# Side-Chain Substitutions in an Antibody Fv Interface with a DUF1922 Domain Protein

## The site and the starting design

The target was a DUF1922 domain-containing protein from an unclassified member of Candidatus Bathyarchaeota, and the binder was an antibody Fv composed of VH and VL. The structures were modelled and every effect on binding was predicted from them; none was measured. Residues are numbered sequentially along each chain, not by an antibody scheme.

Target sequence: MYLVIICHNCGQFLLAKTGQKTRRCPYCETRLVLDKAKKVAHTKTAQEASSVIRALKRKNSVGSL

Starting design: VH: QVQLQESGGDLVKPGGSLRLSCAASGFTFSDYNMNWVRQAPGKGLEWLSSIDYFGSDINYADSVKGRFTISRDNAKNSLYLQMNSLRAEDTAVYYCARIQIIYGTGTFIDYWGQGTLVTVSS VL: QSALTQPPSASGSPGQSVTISCTGTSSDVVRLKYLSWYQQHPGKAPKLMIYEVTKRPSGVPDRFSGSKSGNTASLTVSGLQAEDEADYFCSSLARGGTWVFGGGTKLTVL

Predicted complex (target, then binder):
Amino acid sequence: MYLVIICHNCGQFLLAKTGQKTRRCPYCETRLVLDKAKKVAHTKTAQEASSVIRALKRKNSVGSL
Amino acid sequence: QVQLQESGGDLVKPGGSLRLSCAASGFTFSDYNMNWVRQAPGKGLEWLSSIDYFGSDINYADSVKGRFTISRDNAKNSLYLQMNSLRAEDTAVYYCARIQIIYGTGTFIDYWGQGTLVTVSS
Amino acid sequence: QSALTQPPSASGSPGQSVTISCTGTSSDVVRLKYLSWYQQHPGKAPKLMIYEVTKRPSGVPDRFSGSKSGNTASLTVSGLQAEDEADYFCSSLARGGTWVFGGGTKLTVL
């Protein structure tokens, strides 16, 4: 089982396995506590989680500011 | 309109304490990470501390760790900096700064307050 | 240990282009992915000019542009105008959720 979460520090989407307590963000290297992390999807496979991340990035790619 | 208003800057003696406040308006304060940044007279910008939007991930610069405490009250739209054991080198303008996060893209400081002056002198 | 290094000064004549560099260590500034540029006029708060190396917020003229090569980010100001005379700082998210600023560059318009 997999989660799609948001790094509270740099905003990047990343996947994590359910049952992990912490995860280092691969983009900014801050330590994430998974119980507190903002969760945007829950999937059965890592491939599904990666597909969700790609879809979210396309949705959010419009210029902000 | 995004506004950040710092207050609480004062003249204080070495070893003293001071509490800075930053009042936020024009945006949903609880959605944003926040920074304190200072600038000594005629000098560059120095990052001091950050706090995430839910108040549980806090970081400090080594120069202030153990002496300064960042906090926030999302119900009052306010950011705070408790400064203890003040030294002459803490003399600076102190800025409250909003951290923007664009999910899937990145993070940066997008708005600054006007600053509040802290002077530490005998 | 990490820092962003800028030249202390830069200058150009009206209408010319000037490039200001910002060099970081490779380990702490996350390959400059989160590199921003700020303009500060005397007595004023800093203003965001560029975020994520190359992106310009609304209201910033397109004569301000950002780029990166290796561990060096650059701010280019083209068509220099008198009001561009200011201090310019680079900044980045650093490893472990901290932030760093460069030492600043005073841009003089001759």

The starting Fv lay across the target strands carrying Ile6, Gly11, Gln12, Phe13 and Glu29, and the loops carrying His8, Asn9, Cys10 and Cys28. In VH, Asn33, Asp52, Tyr53 and Asp57 met His8, while Tyr103 of CDR-H3 lay against Ile6 and Phe13. In VL, Tyr34 and Leu93 covered the cysteine loops and Arg95 paired with Glu29. This design was the first reference.

## The CDR-H3 tip and CDR-H2

The effect of VH p.Ile102Glu on predicted binding was detrimental, and the reference was kept. Ile102, in CDR-H3, had only grazed target Gly11, and the model could not place Glu102 reliably. The likeliest reason is the exchange of a greasy side chain for a charged one with no partner.

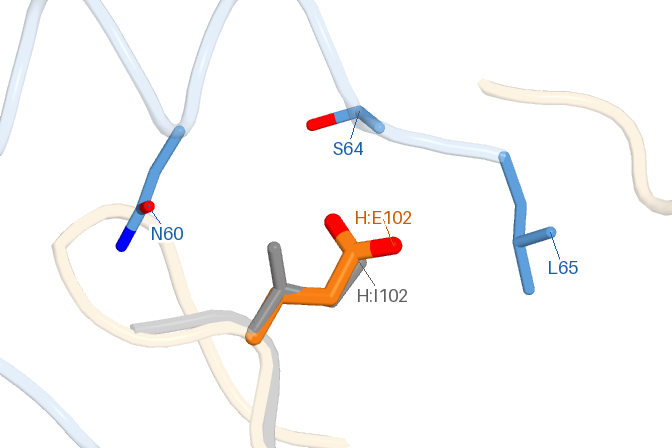
VH p.Ile102Glu, with the old side chain in gray, the new one in orange and target residues Asn60, Ser64 and Leu65 in blue. In every panel, a dashed line is a polar contact in that particular model; the discussion ignores those that don't recur across predictions.

The next mutant joined VH p.Ser56Val to VH p.Asp57Phe in CDR-H2. Together they likely left complex formation unaffected, by prediction, and were not carried forward. Residue 56 stayed at the margin of target Lys36. Asp57 had hydrogen-bonded to His8 and rested against it; Phe57 kept the packing, reached Val33 and lost the hydrogen bond, while Asp52 lost its packing on His8. New nonpolar contact may have offset the lost polar contact.

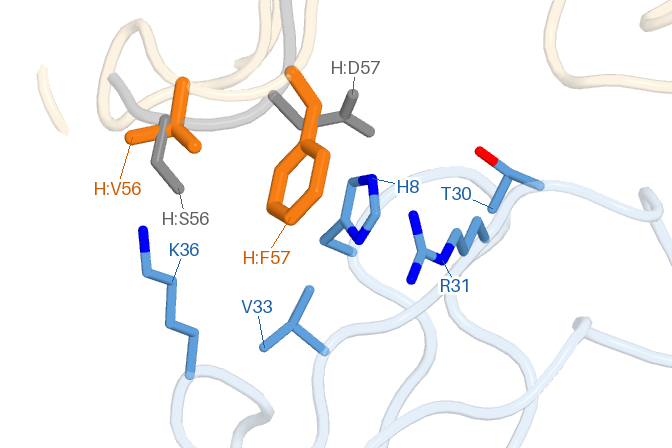
VH p.Asp57Phe and p.Ser56Val near target residues His8, Thr30, Arg31, Val33 and Lys36.

## CDR-L3 and CDR-L1 beside Cys28 and Glu29

For VL p.Gly96Ser, the model expected binding to hold, and the reference stayed in place. Gly96, in CDR-L3, had lain loosely beside target Cys28, Glu29 and Thr30. Ser96 formed a backbone-to-backbone hydrogen bond with Cys28, but its side chain added no listed contact, which may be why little changed.

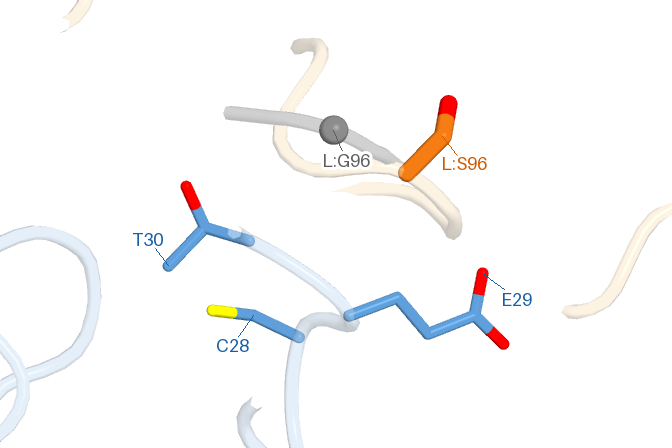
VL p.Gly96Ser beside target residues Cys28, Glu29 and Thr30.

The modelled complex suggested that VL p.Arg95Thr, versus the reference, did not change binding to the target; it was not adopted. Arg95 had formed a salt bridge with target Glu29. The uncharged Thr95 could only rest against that residue. Elsewhere, VH Ile102 gained packing on Leu65, which may have compensated for the lost charge pairing.

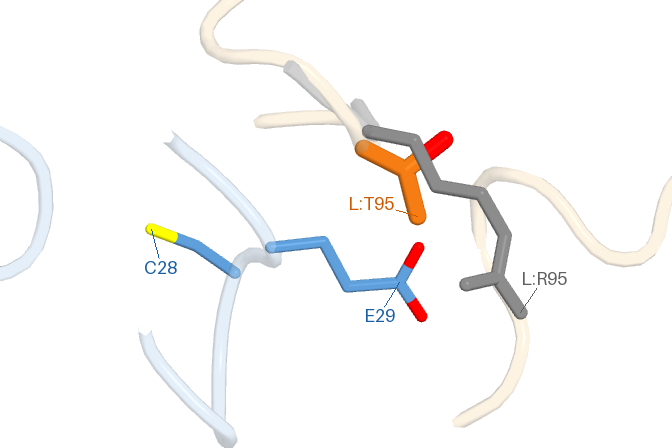
VL p.Arg95Thr beside target residues Cys28 and Glu29.

The effect of VL p.Val30Tyr on predicted binding was neutral, so the reference remained. Val30, in CDR-L1, had made slight contact with target Tyr27 and Cys28. The larger Tyr30 packed against Cys28 and its side chain hydrogen-bonded to the Cys28 backbone, but Arg95 lost its packing on Glu29. The gain and the loss may have cancelled.

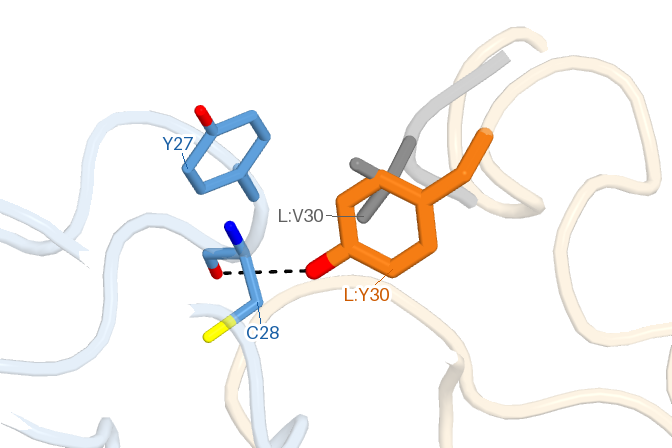
VL p.Val30Tyr beside target residues Tyr27 and Cys28.

## Tyr103 of VH and Tyr34 of VL

VH p.Tyr103Asn likely disfavored complex formation, by prediction, and the reference was retained. Tyr103 had packed on target Ile6 and Phe13, with its backbone hydrogen-bonded to Asn60. Asn103 had no dependable modelled position. A small polar side chain probably could not replace an aromatic ring against these nonpolar residues.

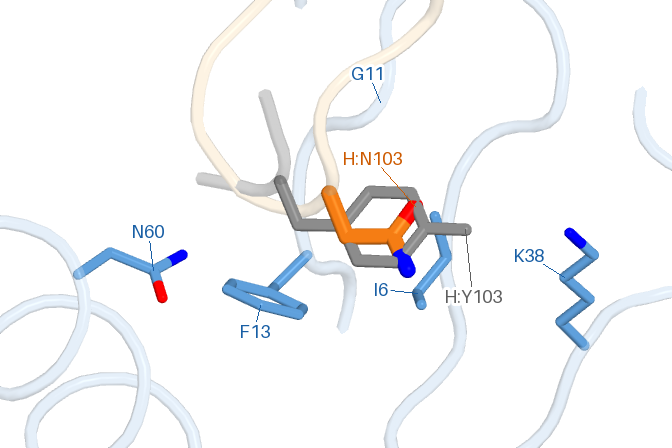
VH p.Tyr103Asn near target residues Ile6, Gly11, Phe13, Lys38 and Asn60.

The following mutant combined VH p.Tyr32His, in CDR-H1, with VL p.Tyr34Phe, in CDR-L1. For the pair, the model expected binding to rise, and both substitutions entered the reference. Residue 32 had no lasting target contact before or after. Tyr34 had packed on target Cys10; Phe34 covered Cys10, Gln12 and Tyr27, and neighbouring VL Lys33 gained packing on Gln12. The less polar ring may suit this surface, but the pair was not separated, so neither substitution can be credited alone.

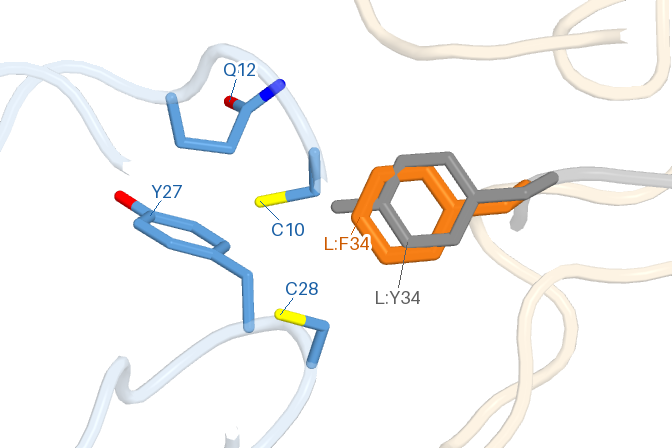
VL p.Tyr34Phe near target residues Cys10, Gln12, Tyr27 and Cys28.

## VL Leu93, Tyr51 and Phe34

The modelled complex suggested that VL p.Leu93Ile, versus the new reference, did not change binding to the target, and Leu93 was kept. In CDR-L3, Leu93 had packed on target Cys10 and Cys28; Ile93 kept only Cys28, and Lys33 lost its packing on Gln12. The two side chains are similarly sized and equally nonpolar, which probably explains the tolerance.

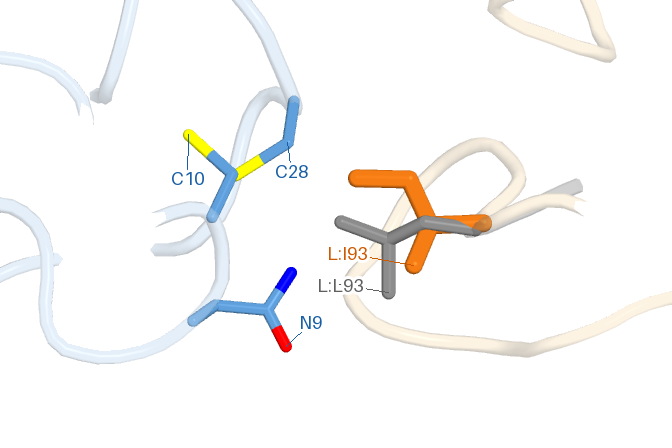
VL p.Leu93Ile near target residues Asn9, Cys10 and Cys28.

The effect of VL p.Tyr51Gly on predicted binding was favorable, and Gly51 joined the reference. Tyr51, a framework residue next to CDR-L2, had packed on target Leu65. Gly51 scarcely met Leu65, but VL Lys55 now packed there. Removing the bulky ring may have made room for Lys55.

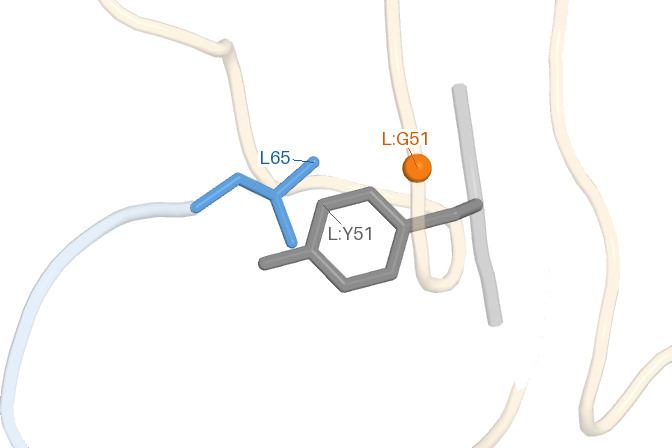
VL p.Tyr51Gly beside target residue Leu65.

VL p.Phe34Gly likely disfavored complex formation, by prediction, and Phe34 was retained. Its ring had packed on target Cys10 and Gln12, whereas Gly34 made no stable contact. VH Asp57 gained a hydrogen bond to Thr30, which evidently did not make up the difference. The probable cause is the loss of the whole aromatic side chain.

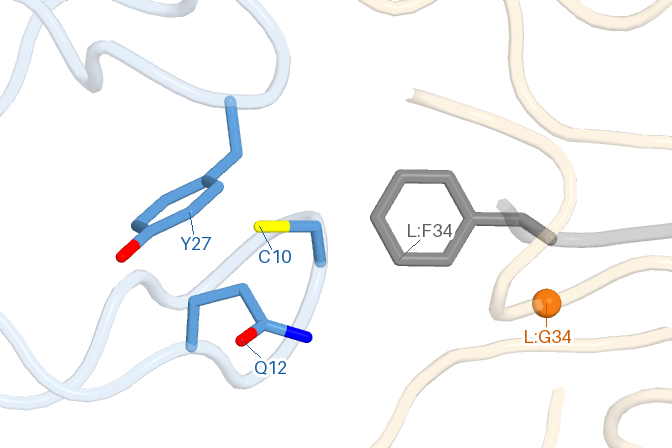
VL p.Phe34Gly near target residues Cys10, Gln12 and Tyr27.

For VL p.Leu93Tyr, the model expected binding to fall sharply, and the reference was unchanged. Leu93 had packed on target Asn9 and Cys10; Tyr93 kept Cys10, gained Cys28 and lost Asn9. These modest shifts do not account for so large a drop. The greater size of tyrosine is a possible cause, consistent with the tolerance of isoleucine here.

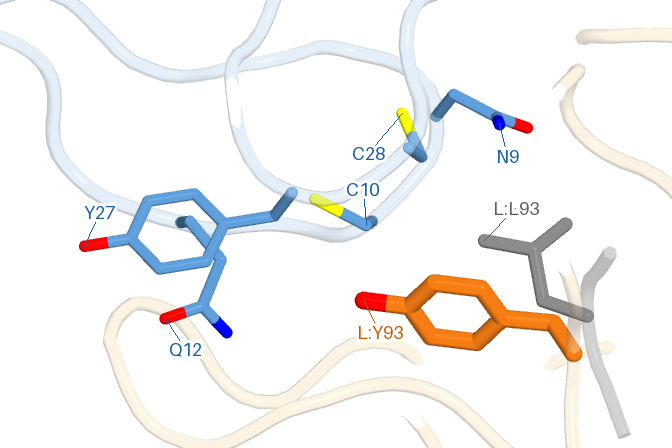
VL p.Leu93Tyr near target residues Asn9, Cys10, Gln12, Tyr27 and Cys28.

## CDR-H3 and the CDR-L3 turn

The next mutant paired VH p.Tyr103Lys with VL p.Leu93Ile. The modelled complex suggested that the pair, versus the reference, loosened binding to the target, and neither was adopted. Lys103 still packed on target Ile6 and Phe13 and kept its backbone hydrogen bond to Asn60, but its positive charge sat close to that of Lys38. Ile93 kept Cys10 and lost Asn9. VH Phe54 gained packing on Lys36 and VL Arg31 a salt bridge with Glu29, while VL Gly96 lost its backbone bond to Cys28. Charge repulsion at Lys38 is a plausible cause, since p.Leu93Ile alone had been neutral against an earlier reference.

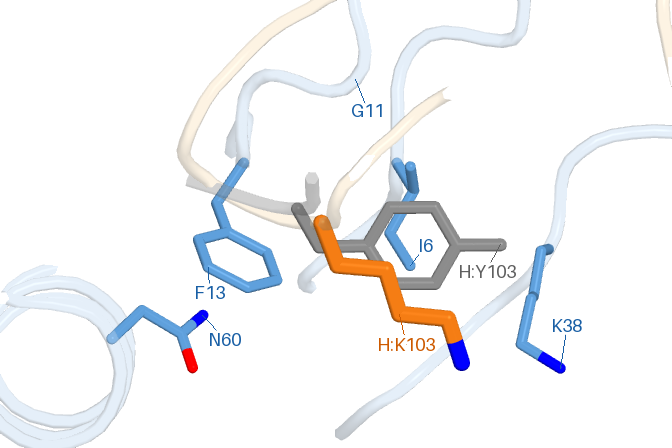
VH p.Tyr103Lys near target residues Ile6, Gly11, Phe13, Lys38 and Asn60.

The effect of VL p.Gly97Leu on predicted binding was detrimental, and Gly97 was kept. This CDR-L3 glycine had only skirted target Asn9, Cys28 and Thr30. Leu97 packed on Asn9, and the backbone of Gly96 hydrogen-bonded to the same residue, but VH Asp57 lost its packing on His8. The added bulk may have disturbed the fit.

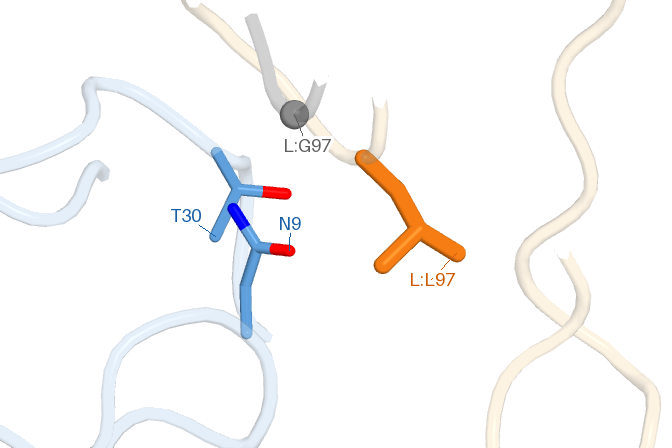
VL p.Gly97Leu near target residues Asn9 and Thr30.

Another mutant joined VH p.Gly106Leu, in CDR-H3, to VL p.Gly51Lys. By prediction, the pair likely disfavored complex formation strongly, and the reference stood. Gly106 had lightly met target Cys10 and Gln12, and Gly51 had done the same with Leu65; neither replacement could be placed with confidence. Large side chains in place of glycine may have crowded the interface, though the shares of the two substitutions remain unknown.

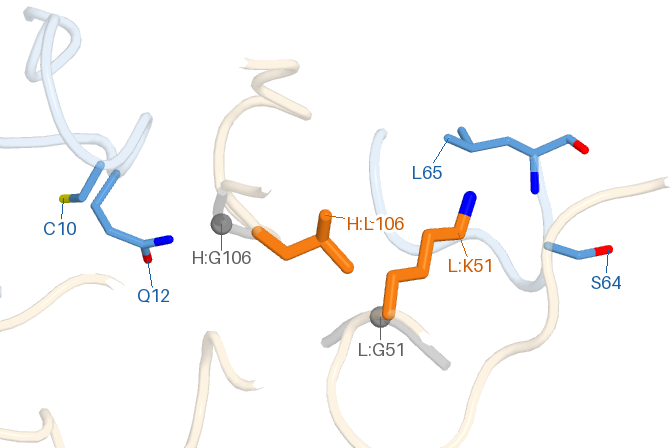
VH p.Gly106Leu and VL p.Gly51Lys near target residues Cys10, Gln12, Ser64 and Leu65.

## CDR-L3, CDR-L2 and CDR-H2 around the cysteine loops

For VL p.Ala94Gly, the model expected binding to rise, and Gly94 entered the reference. Residue 94, in CDR-L3, merely brushed target Cys28 before and after. The differences lay elsewhere: VH Asp57 gained a hydrogen bond to Thr30 and VL Phe34 packed on Tyr27, while the VH Tyr103 backbone lost its bond to Asn60. The smaller residue may have let its neighbours settle better.

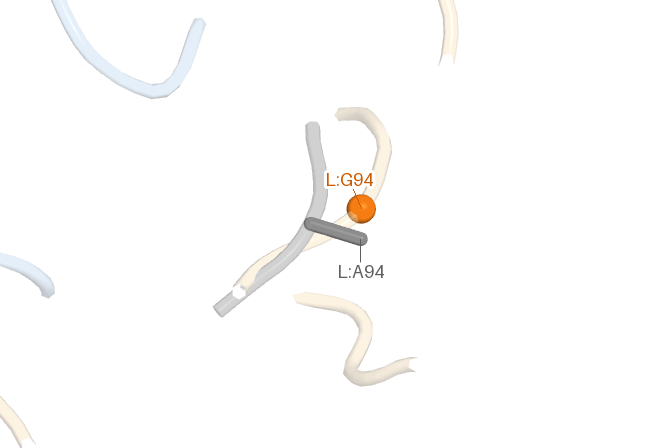
VL p.Ala94Gly, with no target residue close enough to be drawn.

VL p.Gly96Ser was tried again on this newer reference. The modelled complex suggested that it did not change binding to the target, and Gly96 was kept. Ser96 preserved the backbone bond to target Cys28 and added hydrogen bonds to Glu29 from its backbone and side chain, but VH Asp57 lost its bond to Thr30. That exchange may explain the even result.

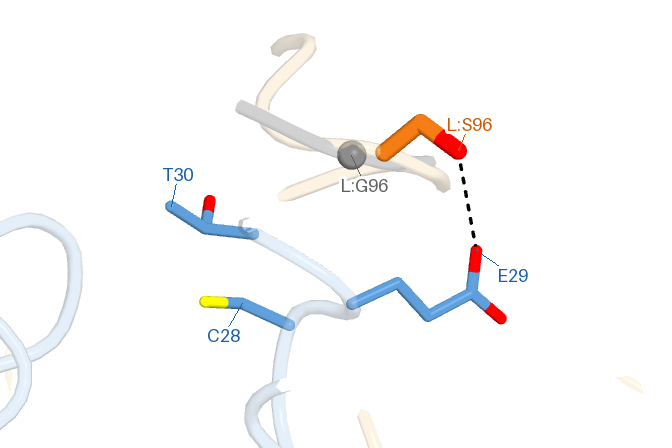
VL p.Gly96Ser near target residues Cys28, Glu29 and Thr30.

A further mutant combined VH p.Gly106Ile with VL p.Pro57Ile, in CDR-L2. The effect of the pair on predicted binding was strongly detrimental, and the reference was kept. Ile106 still only skimmed target Cys10 and Gln12, and Ile57 packed on Leu65 as Pro57 had. VH Tyr103 gained Gly11 and its Asn60 bond but lost Lys38; VH Thr107 gained a side-chain bond to the Cys10 backbone; VH Asp57 lost Thr30 and VL Lys33 lost Gln12. This mixed balance does not explain the size of the fall, although bulk at position 106 is a suspect.

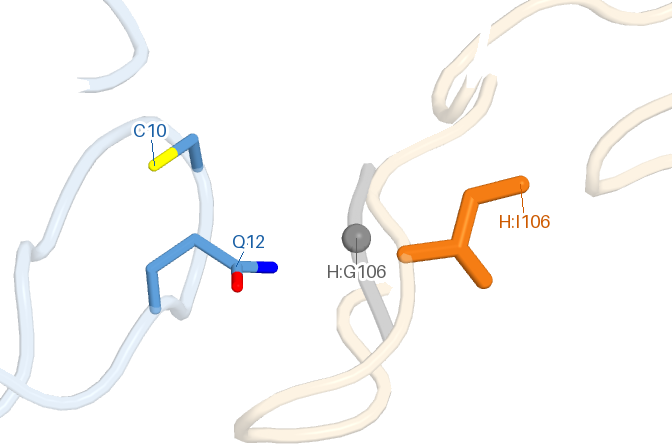
VH p.Gly106Ile near target residues Cys10 and Gln12.

The last mutant joined VH p.Asp57Glu to VL p.Gly94Thr. By prediction, the pair likely disfavored complex formation strongly, and neither was adopted. Asp57 had hydrogen-bonded to target His8 and Thr30 and packed on His8; Glu57 only brushed His8, Thr30 and Arg31. Thr94 stayed at the edge of Cys28. VH Tyr103 regained its backbone bond to Asn60 and VL Leu93 packed on Cys28, but VL Phe34 lost Tyr27. Glutamate keeps the charge but is longer, which may have spoiled the fit; the contribution of Thr94 cannot be separated.

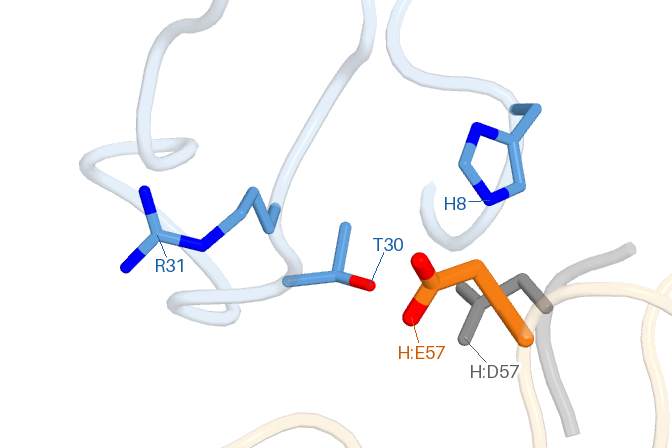
VH p.Asp57Glu near target residues His8, Thr30 and Arg31.

## The final reference

The overall best was the reference reached with VL p.Ala94Gly, which also carried VH p.Tyr32His, VL p.Tyr34Phe and VL p.Tyr51Gly. Its predicted binding was far better than that of the starting design.

Final design: VH: QVQLQESGGDLVKPGGSLRLSCAASGFTFSDHNMNWVRQAPGKGLEWLSSIDYFGSDINYADSVKGRFTISRDNAKNSLYLQMNSLRAEDTAVYYCARIQIIYGTGTFIDYWGQGTLVTVSS VL: QSALTQPPSASGSPGQSVTISCTGTSSDVVRLKFLSWYQQHPGKAPKLMIGEVTKRPSGVPDRFSGSKSGNTASLTVSGLQAEDEADYFCSSLGRGGTWVFGGGTKLTVL

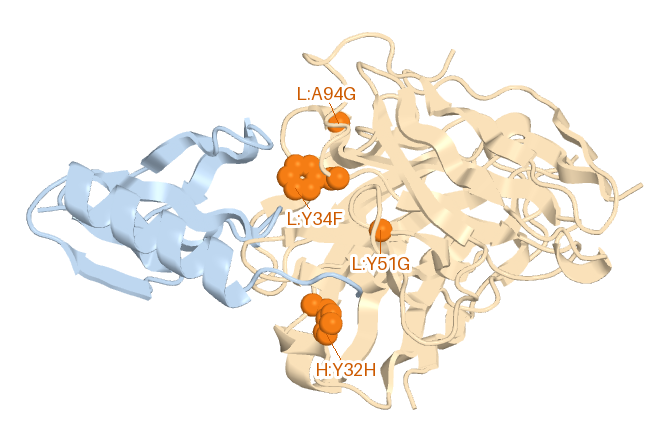
The whole final complex, with the target in pale blue, the binder in pale orange and the side chains that differ from the start as orange spheres.

## What this target wants from a binder

The predictions favored an aromatic residue at VH 103, against Ile6, Phe13 and Lys38: asparagine was worse, and so was lysine, though the latter was tested only alongside p.Leu93Ile. They also favored an aromatic ring at VL 34 over Cys10, Gln12 and Tyr27. Glycine was worse there, while the preference for phenylalanine over tyrosine rests on a paired mutant.

At VL 93, a medium-sized nonpolar side chain was favored; leucine and isoleucine were comparable, and tyrosine was much worse. Small residues were favored at VL 51 and 94, where glycine improved on the original residue, and at VL 97. Glycine also appears preferable at VH 106, although both bulky replacements came with a second substitution. A negative charge at VH 102 is best avoided.

Polar contacts gave less certain guidance. Asp57 of VH met His8 and Thr30 in the final model, yet phenylalanine was tolerated there alongside p.Ser56Val, and the poor glutamate result was shared with p.Gly94Thr. Near Glu29, losing the Arg95 salt bridge or adding Ser96 hydrogen bonds left predicted binding about level. The predictions therefore favored well-fitted aromatic and nonpolar contacts, with compact residues around them, over simply adding contacts.